# Side-chain recognition between a minibinder and a Parabacteroides glucosaminidase

The target is a glucosaminidase from Parabacteroides, possibly a single domain of it: MKQAYISTHLADARSAGARFHLNPIILLAQAALESGWGTSRLAREANNHFGITGYGASNAFWHGGRVTARYKRGELLFRRYDSARNSYLDFARLLVCSYPQAAAMSRFPADYAKAIAYSPYISELNGDNRERYRETLVQLCHEIEPIYSSLKNNN

The starting design is an 85-residue minibinder: SEEEAKEYLESYKVAYEIAKKQIEKIKKNPKMSDKTKEATENLLEIMISVTADAIEENPDSKYVEEFKKLLEEFKKLFEEFKKLI

Predicted structure:
Amino acid sequence: MKQAYISTHLADARSAGARFHLNPIILLAQAALESGWGTSRLAREANNHFGITGYGASNAFWHGGRVTARYKRGELLFRRYDSARNSYLDFARLLVCSYPQAAAMSRFPADYAKAIAYSPYISELNGDNRERYRETLVQLCHEIEPIYSSLKNNN
Amino acid sequence: SEEEAKEYLESYKVAYEIAKKQIEKIKKNPKMSDKTKEATENLLEIMISVTADAIEENPDSKYVEEFKKLLEEFKKLFEEFKKLI
Repeated sequence: MKQAYISTHLADARSAGARFHLNPIILLAQAALESGWGTSRLAREANNHFGITGYGASNAFWHGGRVTARYKRGELLFRRYDSARNSYLDFARLLVCSYPQAAAMSRFPADYAKAIAYSPYISELNGDNRERYRETLVQLCHEIEPIYSSLKNNN
Repeated sequence: SEEEAKEYLESYKVAYEIAKKQIEKIKKNPKMSDKTKEATENLLEIMISVTADAIEENPDSKYVEEFKKLLEEFKKLFEEFKKLI
């Protein structure tokens, strides 16, 4: 399942990484974290691998599509994309435009994980899980790196 | 929206100050780790790219001239950084 997800989305992560000067490994790790390795309804039905909410202006990668997804006490709007690649590109855009300190560290996964977990990307009101988020991202990067290197070498 | 453009402009100005501080650190300690130098270069490349995209994609925004000034400032920092190698 993990290897199949990485293989399926290798090109999406590499495309977004090349476009925005980001390490594809942290993009795959973040997508894996946010989508449960692509098993989430948002990933399967809306191509949204990062859980990006359905607010804000459209852009080159998100053309305004939305889905309502059930949340514990209500419903939230999330972005719907024409492809998984567009969600990778839109997340990469969000990262460089709103979290440049984290983006700068993308080639150093542990530093990236710290920067993003302790940024406004994680809700300060919940304050509860920044360290767990950081640890999970680091672990996912460690799991992905050898699989990514193997797949990259196969052409 | 113009409100989102303003927020991006403010965020990019923060990134400028970060890059500027990193260059000052490198000037004071040329034996700075390769990680710090690579992260600084990466930030400058990213910011030049996304600032240029903002100008090209929103030529009529009331913030376009501020983005243009900021792009020139990032380019100057990048030239200064390249001299430090």

The site is largely helical. Target F20, V96, C97, P100, A103, M105 and F108 supply nonpolar surface, while R19, R107 and D111 supply charge. Binder helix 1 lies along target C97, P100 and Q101. Helix 2 presents L43, I46 and V50 to the nonpolar surface, and its K35, E38 and D53 form salt bridges with target D111, R107 and R19, respectively.

All structures and binding changes here are a computational model's predictions, not measurements. Each step mutates the current lead, initially the starting design.

## Step 1: L43I

L43I, in helix 2, gives a predicted loss of affinity. Leucine rests against target P100, whereas isoleucine only grazes P100 and A104. The two side chains have the same volume, but isoleucine branches closer to the backbone, which probably leaves less of its bulk where the proline ring can meet it.

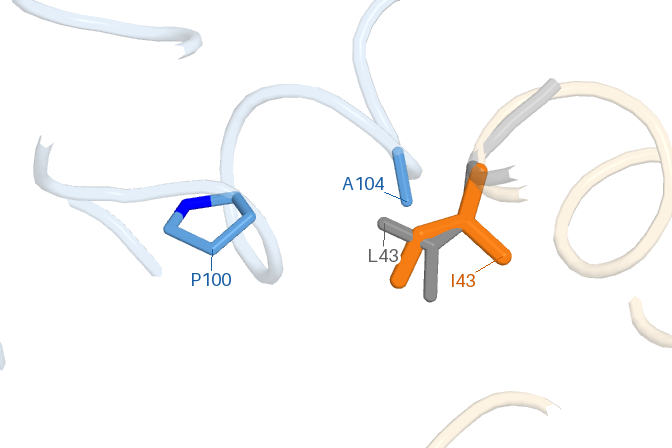
L43I beside target P100 and A104, with the old side chain gray, the new one orange and target residues blue. In every panel, a dashed line is a polar contact in that particular model; the text goes by what most predictions agree on, which may be fewer bonds.

## Step 2: I46Y

With I46Y, predicted affinity falls sharply. The helix 2 isoleucine nestles among target H21, V96 and A103, and the tyrosine variant cannot be placed reliably. A rigid ring tipped with a hydroxyl is plausibly too large for this space.

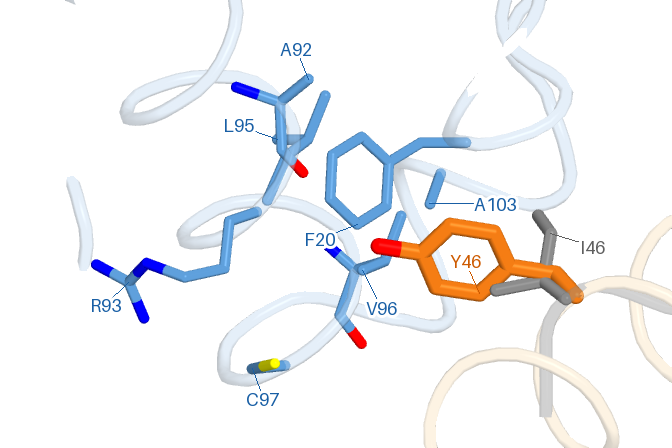
I46Y laid onto the earlier pose, with target residues including F20, V96, C97 and A103.

## Step 3: N42K

The N42K variant is predicted to bind more weakly. Asparagine, on helix 2, makes only glancing contact with target A104 and R107, and with lysine the binding geometry becomes uncertain. Bringing a positive charge near R107 may be the cause.

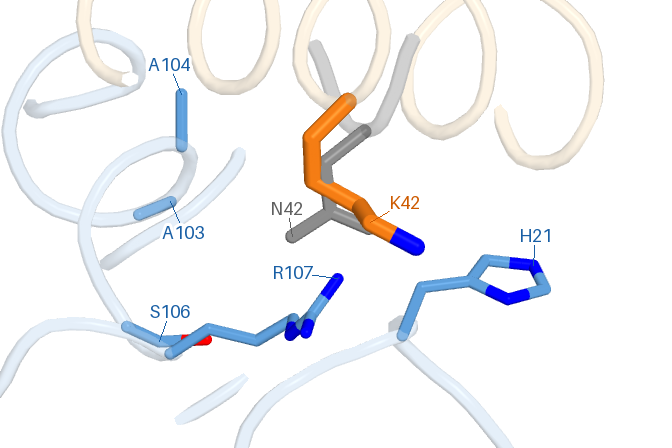
N42K with target H21, A103, A104, S106 and R107.

## Step 4: L43F

L43F brings a large predicted loss. Where leucine fits against target P100, phenylalanine yields no dependable model of the complex. Both are hydrophobic, so the likely difficulty is accommodating a broad, flat ring.

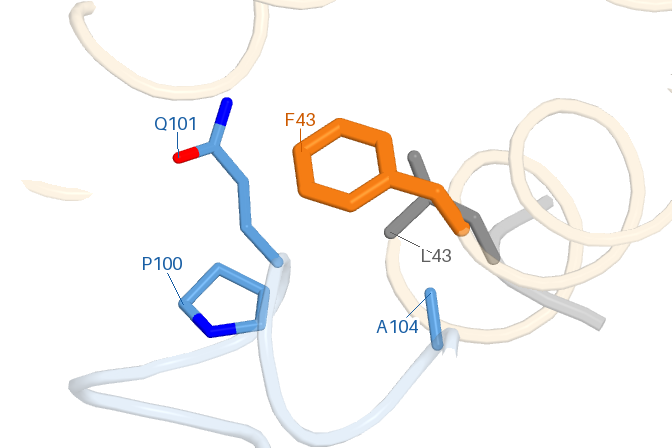
L43F with target P100, Q101 and A104.

## Step 5: D53I

Predicted affinity rises with D53I, and this variant becomes the current lead. The helix 2 aspartate gives up its salt bridge to target R19, and isoleucine only brushes F20 and R93. The binder also moves: its Y12 hydrogen-bonds to the backbone of target C97, M47 meets target P100, and V50 trades target F20 for C97. Binder Y8 loses its packing against C97, and S11 its hydrogen bond there.

Isoleucine contributes little direct contact, so the benefit may come from this resettling, or from removing a charge that is costly to desolvate beside nonpolar surface.

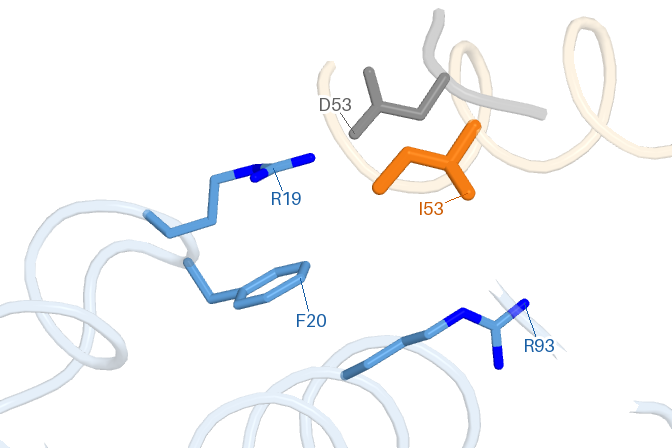
D53I with target R19, F20 and R93.

## Step 6: E57R

E57R causes a steep fall in predicted affinity. In the current lead, this helix 2 glutamate pairs with target R93, but the arginine variant has no well-defined placement. Reversing the charge probably turns attraction into repulsion.

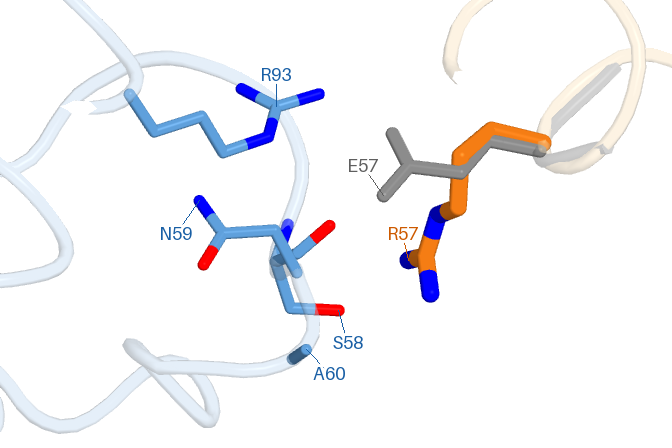
E57R laid onto the earlier pose, with target S58, N59, A60 and R93.

## Step 7: L43D

The L43D variant is predicted to bind far more weakly. Leucine now lies against target A104, and with aspartate the model finds no trustworthy arrangement. A carboxylate here would presumably shed water without finding a compensating partner on the alanine's methyl group.

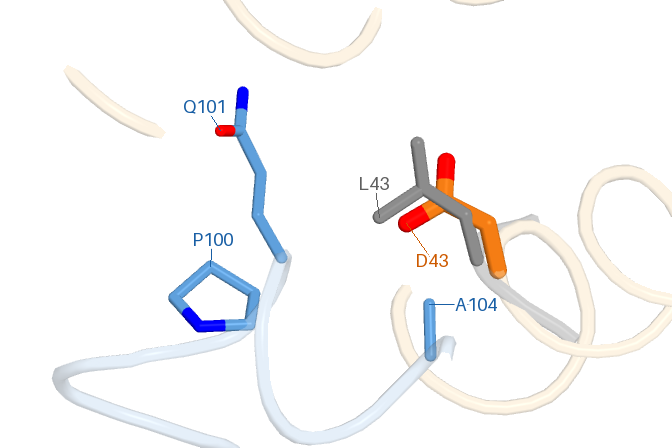
L43D with target P100, Q101 and A104.

## Step 8: V50L

V50L, in helix 2, produces a predicted loss. Valine contacts target V96 and C97, while the longer leucine reaches F20, H21 and V96 in a shifted complex. Binder E4 and Y8 gain contacts, but Y12 loses its hydrogen bond, and K35 and N42 part from target F108 and A104, respectively. The extra carbon seems to be accommodated at the expense of the fit elsewhere.

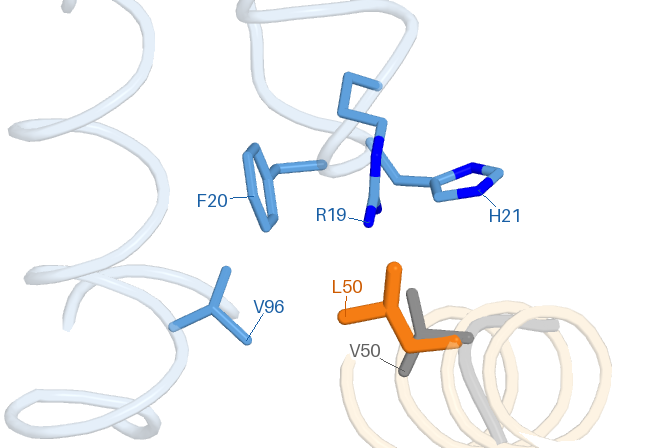
V50L with target R19, F20, H21 and V96, the old binder laid onto the new pose.

## Step 9: L43N

Predicted affinity falls a long way with L43N. Leucine's packing against target A104 gives way to faint contact with P100 and A104. Binder I53 gains contact with target F20, but Y12, I18 and N42 all lose interactions. Since neutral asparagine shares aspartate's large penalty, missing nonpolar bulk probably matters here, apart from any charge.

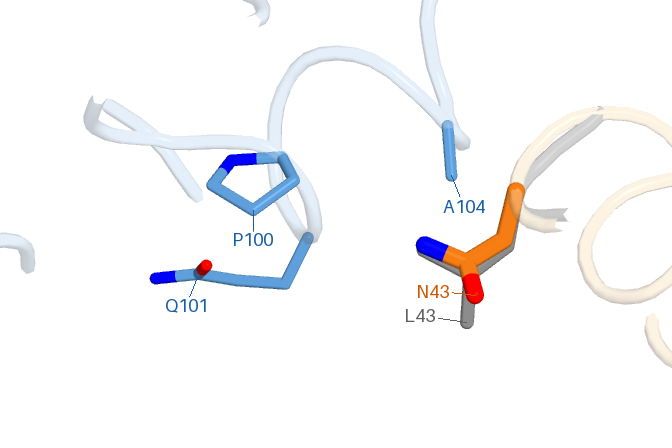
L43N with target P100, Q101 and A104.

## Step 10: Y12F

Y12F leaves predicted affinity essentially unchanged and is not carried forward. The helix 1 ring still leans on target C97, but without a hydroxyl it cannot hydrogen-bond to that backbone. Binder Y8 gains interactions with target R93 and C97, while A39 and V50 lose contacts and the E57 salt bridge opens. The hydroxyl appears dispensable, perhaps because these changes offset one another.

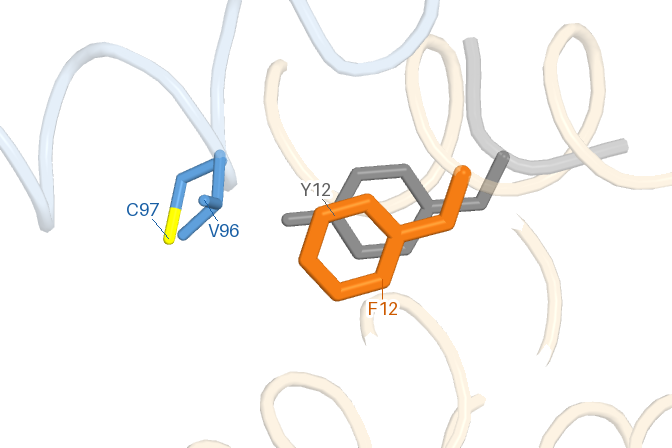
Y12F with target V96 and C97.

## Step 11: I46A

The I46A variant is predicted to bind more weakly. Isoleucine spans target V96, P100 and A103, whereas alanine retains only V96. The binder shifts and gains other contacts, including a hydrogen bond from N42 to the backbone of target H21, while M47 leaves target P100. Together with I46Y, this suggests a space that suits a medium-sized aliphatic group.

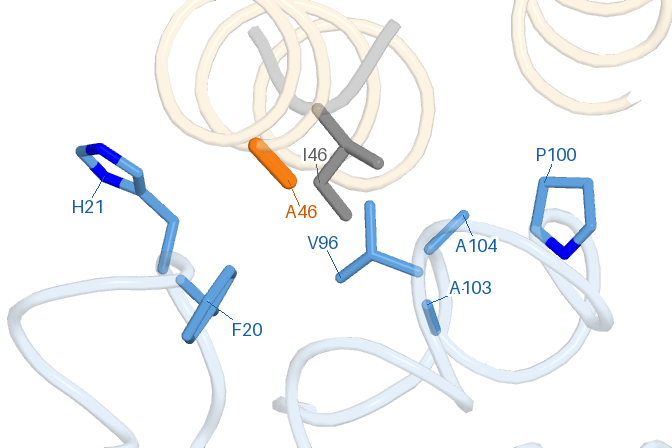
I46A with target F20, H21, V96, P100, A103 and A104.

## Step 12: E38M

E38M delivers a predicted gain, making D53I+E38M the current lead. The helix 2 glutamate contacts target R107 and F108 and forms a salt bridge with the arginine. Methionine keeps only F108, but its flexible, sulfur-containing chain is a natural partner for an aromatic ring.

Repositioning may contribute too. Binder E4 now meets target N59 and hydrogen-bonds to the A60 backbone, and Y8 reaches target R93. In exchange, Y12 loses its hydrogen bond, and L43 and M47 leave target A104 and P100, respectively.

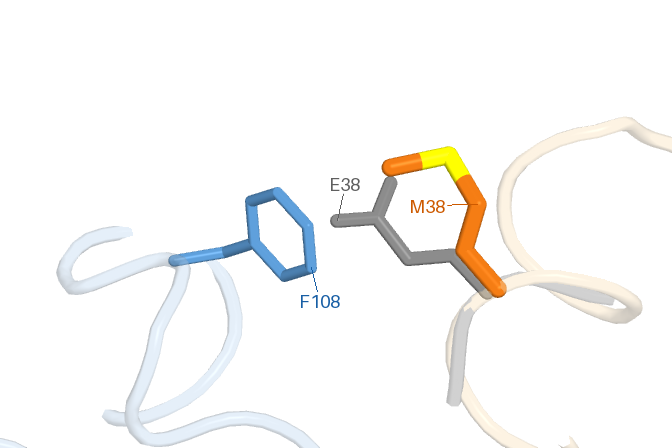
E38M with target F108, the old binder laid onto the new pose.

## Step 13: E7W

With E7W, in helix 1, predicted affinity falls. Glutamate only skims target A57, and tryptophan finds no lasting partner despite its size. The contacts do not explain the loss.

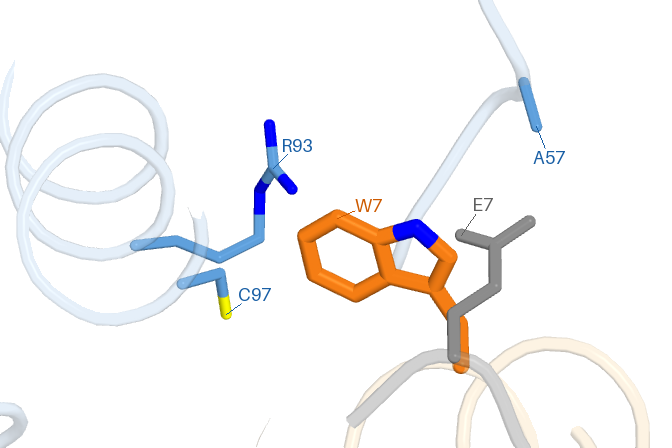
E7W with target A57, R93 and C97.

## Step 14: L43R

A large predicted loss follows L43R. Leucine sits against target P100 in the current lead, and the arginine variant's position is unresolved. A long, charged side chain probably suits this compact nonpolar patch in neither shape nor polarity.

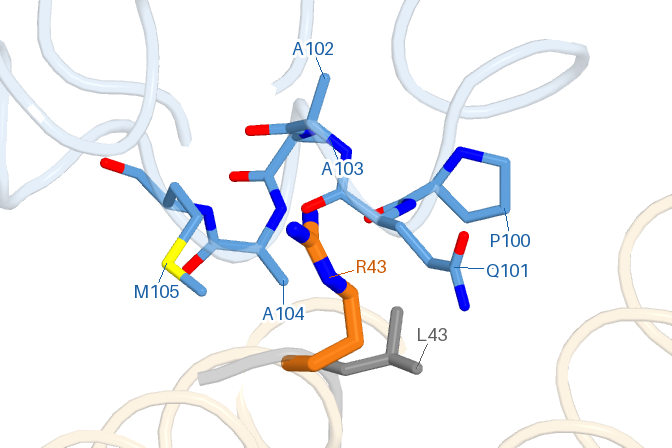
L43R laid onto the earlier pose, with target residues P100 through M105.

## Step 15: I18V

The I18V variant is predicted to bind much more weakly. Both side chains reach from helix 1 to target Q101, and they differ by just one methylene group. Valine may fit less snugly, but the contacts leave the size of the effect unexplained.

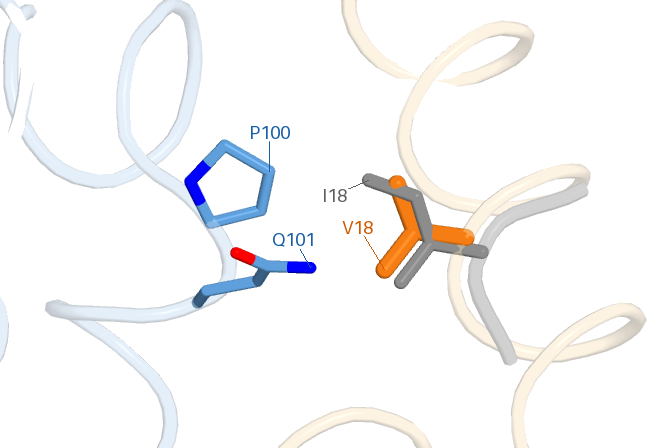
I18V with target P100 and Q101.

## Step 16: I53E

Predicted affinity falls steeply with I53E. Isoleucine now lies along target R19, and glutamate replaces that packing with a salt bridge. Binder Y12 gains contact with target C97, but E4 and N42 lose hydrogen bonds to the target backbone, and K35 loses packing against target D111. Both aspartate and glutamate pair with R19 yet trail isoleucine, suggesting that an ion pair from this position does not repay its cost in desolvation or fit.

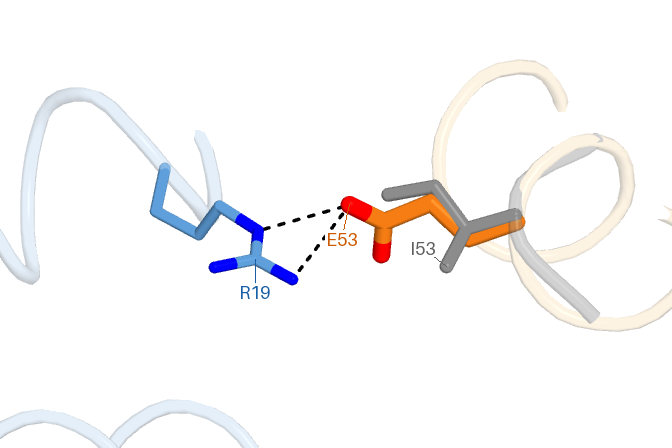
I53E with target R19, the old binder laid onto the new pose.

## Step 17: N42K

N42K, now made on D53I+E38M, gives a large predicted loss. Asparagine here touches target A104 and hydrogen-bonds to its backbone. Lysine contacts H21 and A104 without that bond. Binder M38 and L43 gain contacts, while I53 leaves target R19. Lysine is unfavorable in both backgrounds, consistent with repulsion from nearby target R107.

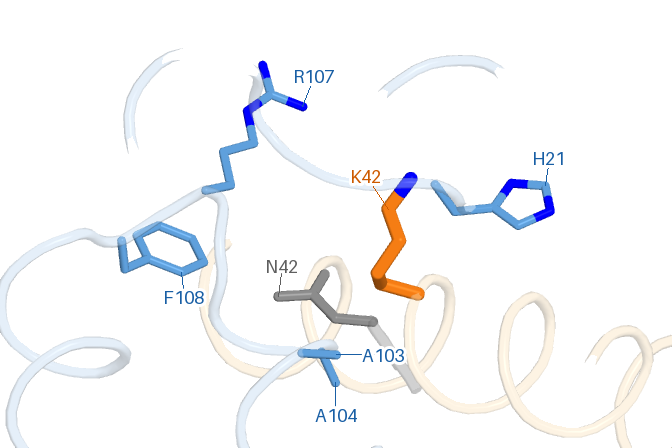
N42K with target H21, A103, A104, R107 and F108.

## Step 18: E45Y

The E45Y variant is predicted to bind more weakly. The helix 2 glutamate scarcely reaches target H21 and R107, whereas tyrosine settles against H21. The binder moves, gaining interactions through Y12, N42 and L43, but E4 releases target N59 and A60, and Y8 leaves target R93. The new contacts may be worth less than those surrendered at the start of helix 1.

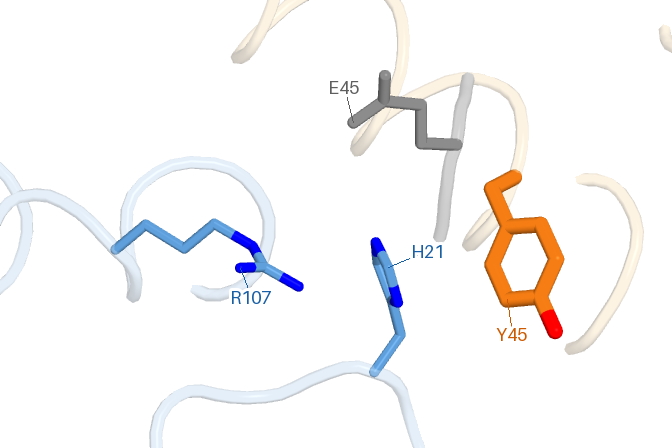
E45Y with target H21 and R107.

## Step 19: N42Q

The N42Q variant is predicted to bind more tightly and becomes the current lead. Glutamine gives up asparagine's hydrogen bond to the backbone of target A104, but lies against both A104 and R107. Its extra methylene plausibly extends the contact surface while the neutral amide avoids lysine's charge. The lost hydrogen bond alone is therefore unlikely to explain the N42K result.

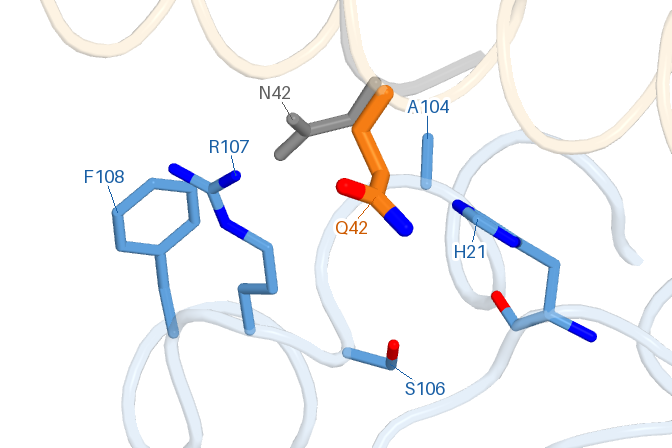
N42Q with target H21, A104, S106, R107 and F108.

## The resulting design: E38M+N42Q+D53I

The best design overall carries E38M+N42Q+D53I, all on helix 2. It shows a large predicted gain over the start, and its interface is modelled with confidence.

Its sequence is: SEEEAKEYLESYKVAYEIAKKQIEKIKKNPKMSDKTKMATEQLLEIMISVTAIAIEENPDSKYVEEFKKLLEEFKKLFEEFKKLI

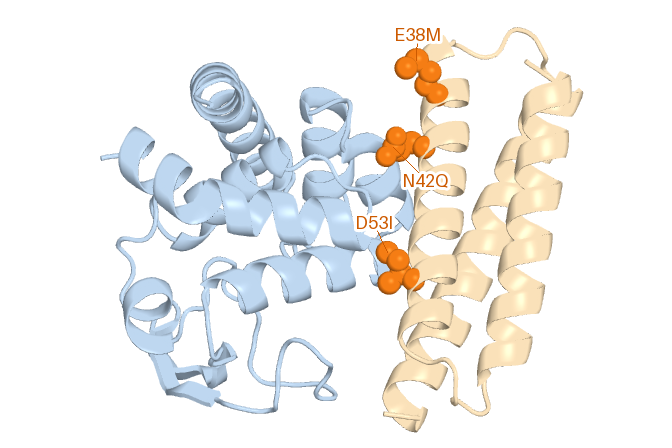
The final complex, with the target pale blue, the binder pale orange and the side chains of E38M+N42Q+D53I as orange spheres.

## What this target wants from a binder

The predictions favor a closely fitted aliphatic center on helix 2: L43 against target P100, I46 among target H21, V96 and A103, and V50 against target F20. Every replacement tried at these positions lowers predicted affinity, including even leucine's isomer at 43.

Around that center, they favor uncharged side chains at binder positions 38, 42 and 53: methionine against target F108, glutamine across target A104 and R107, and isoleucine along target R19. Salt bridges remain at the ends of this stretch, from binder K35 to target D111 and from binder E57 to target R19.

On helix 1, isoleucine is strongly preferred to valine at position 18, facing target Q101. Binder E4, Y8 and S11 cover target N59, A60, R93 and C97, although their individual contributions are untested. Binder position 12 accepts either tyrosine or phenylalanine.

The predictions argue against positive charge at binder positions 42 and 57, acids at 53, polar or charged groups at 43, and added aromatic bulk at 7, 43, 45 and 46.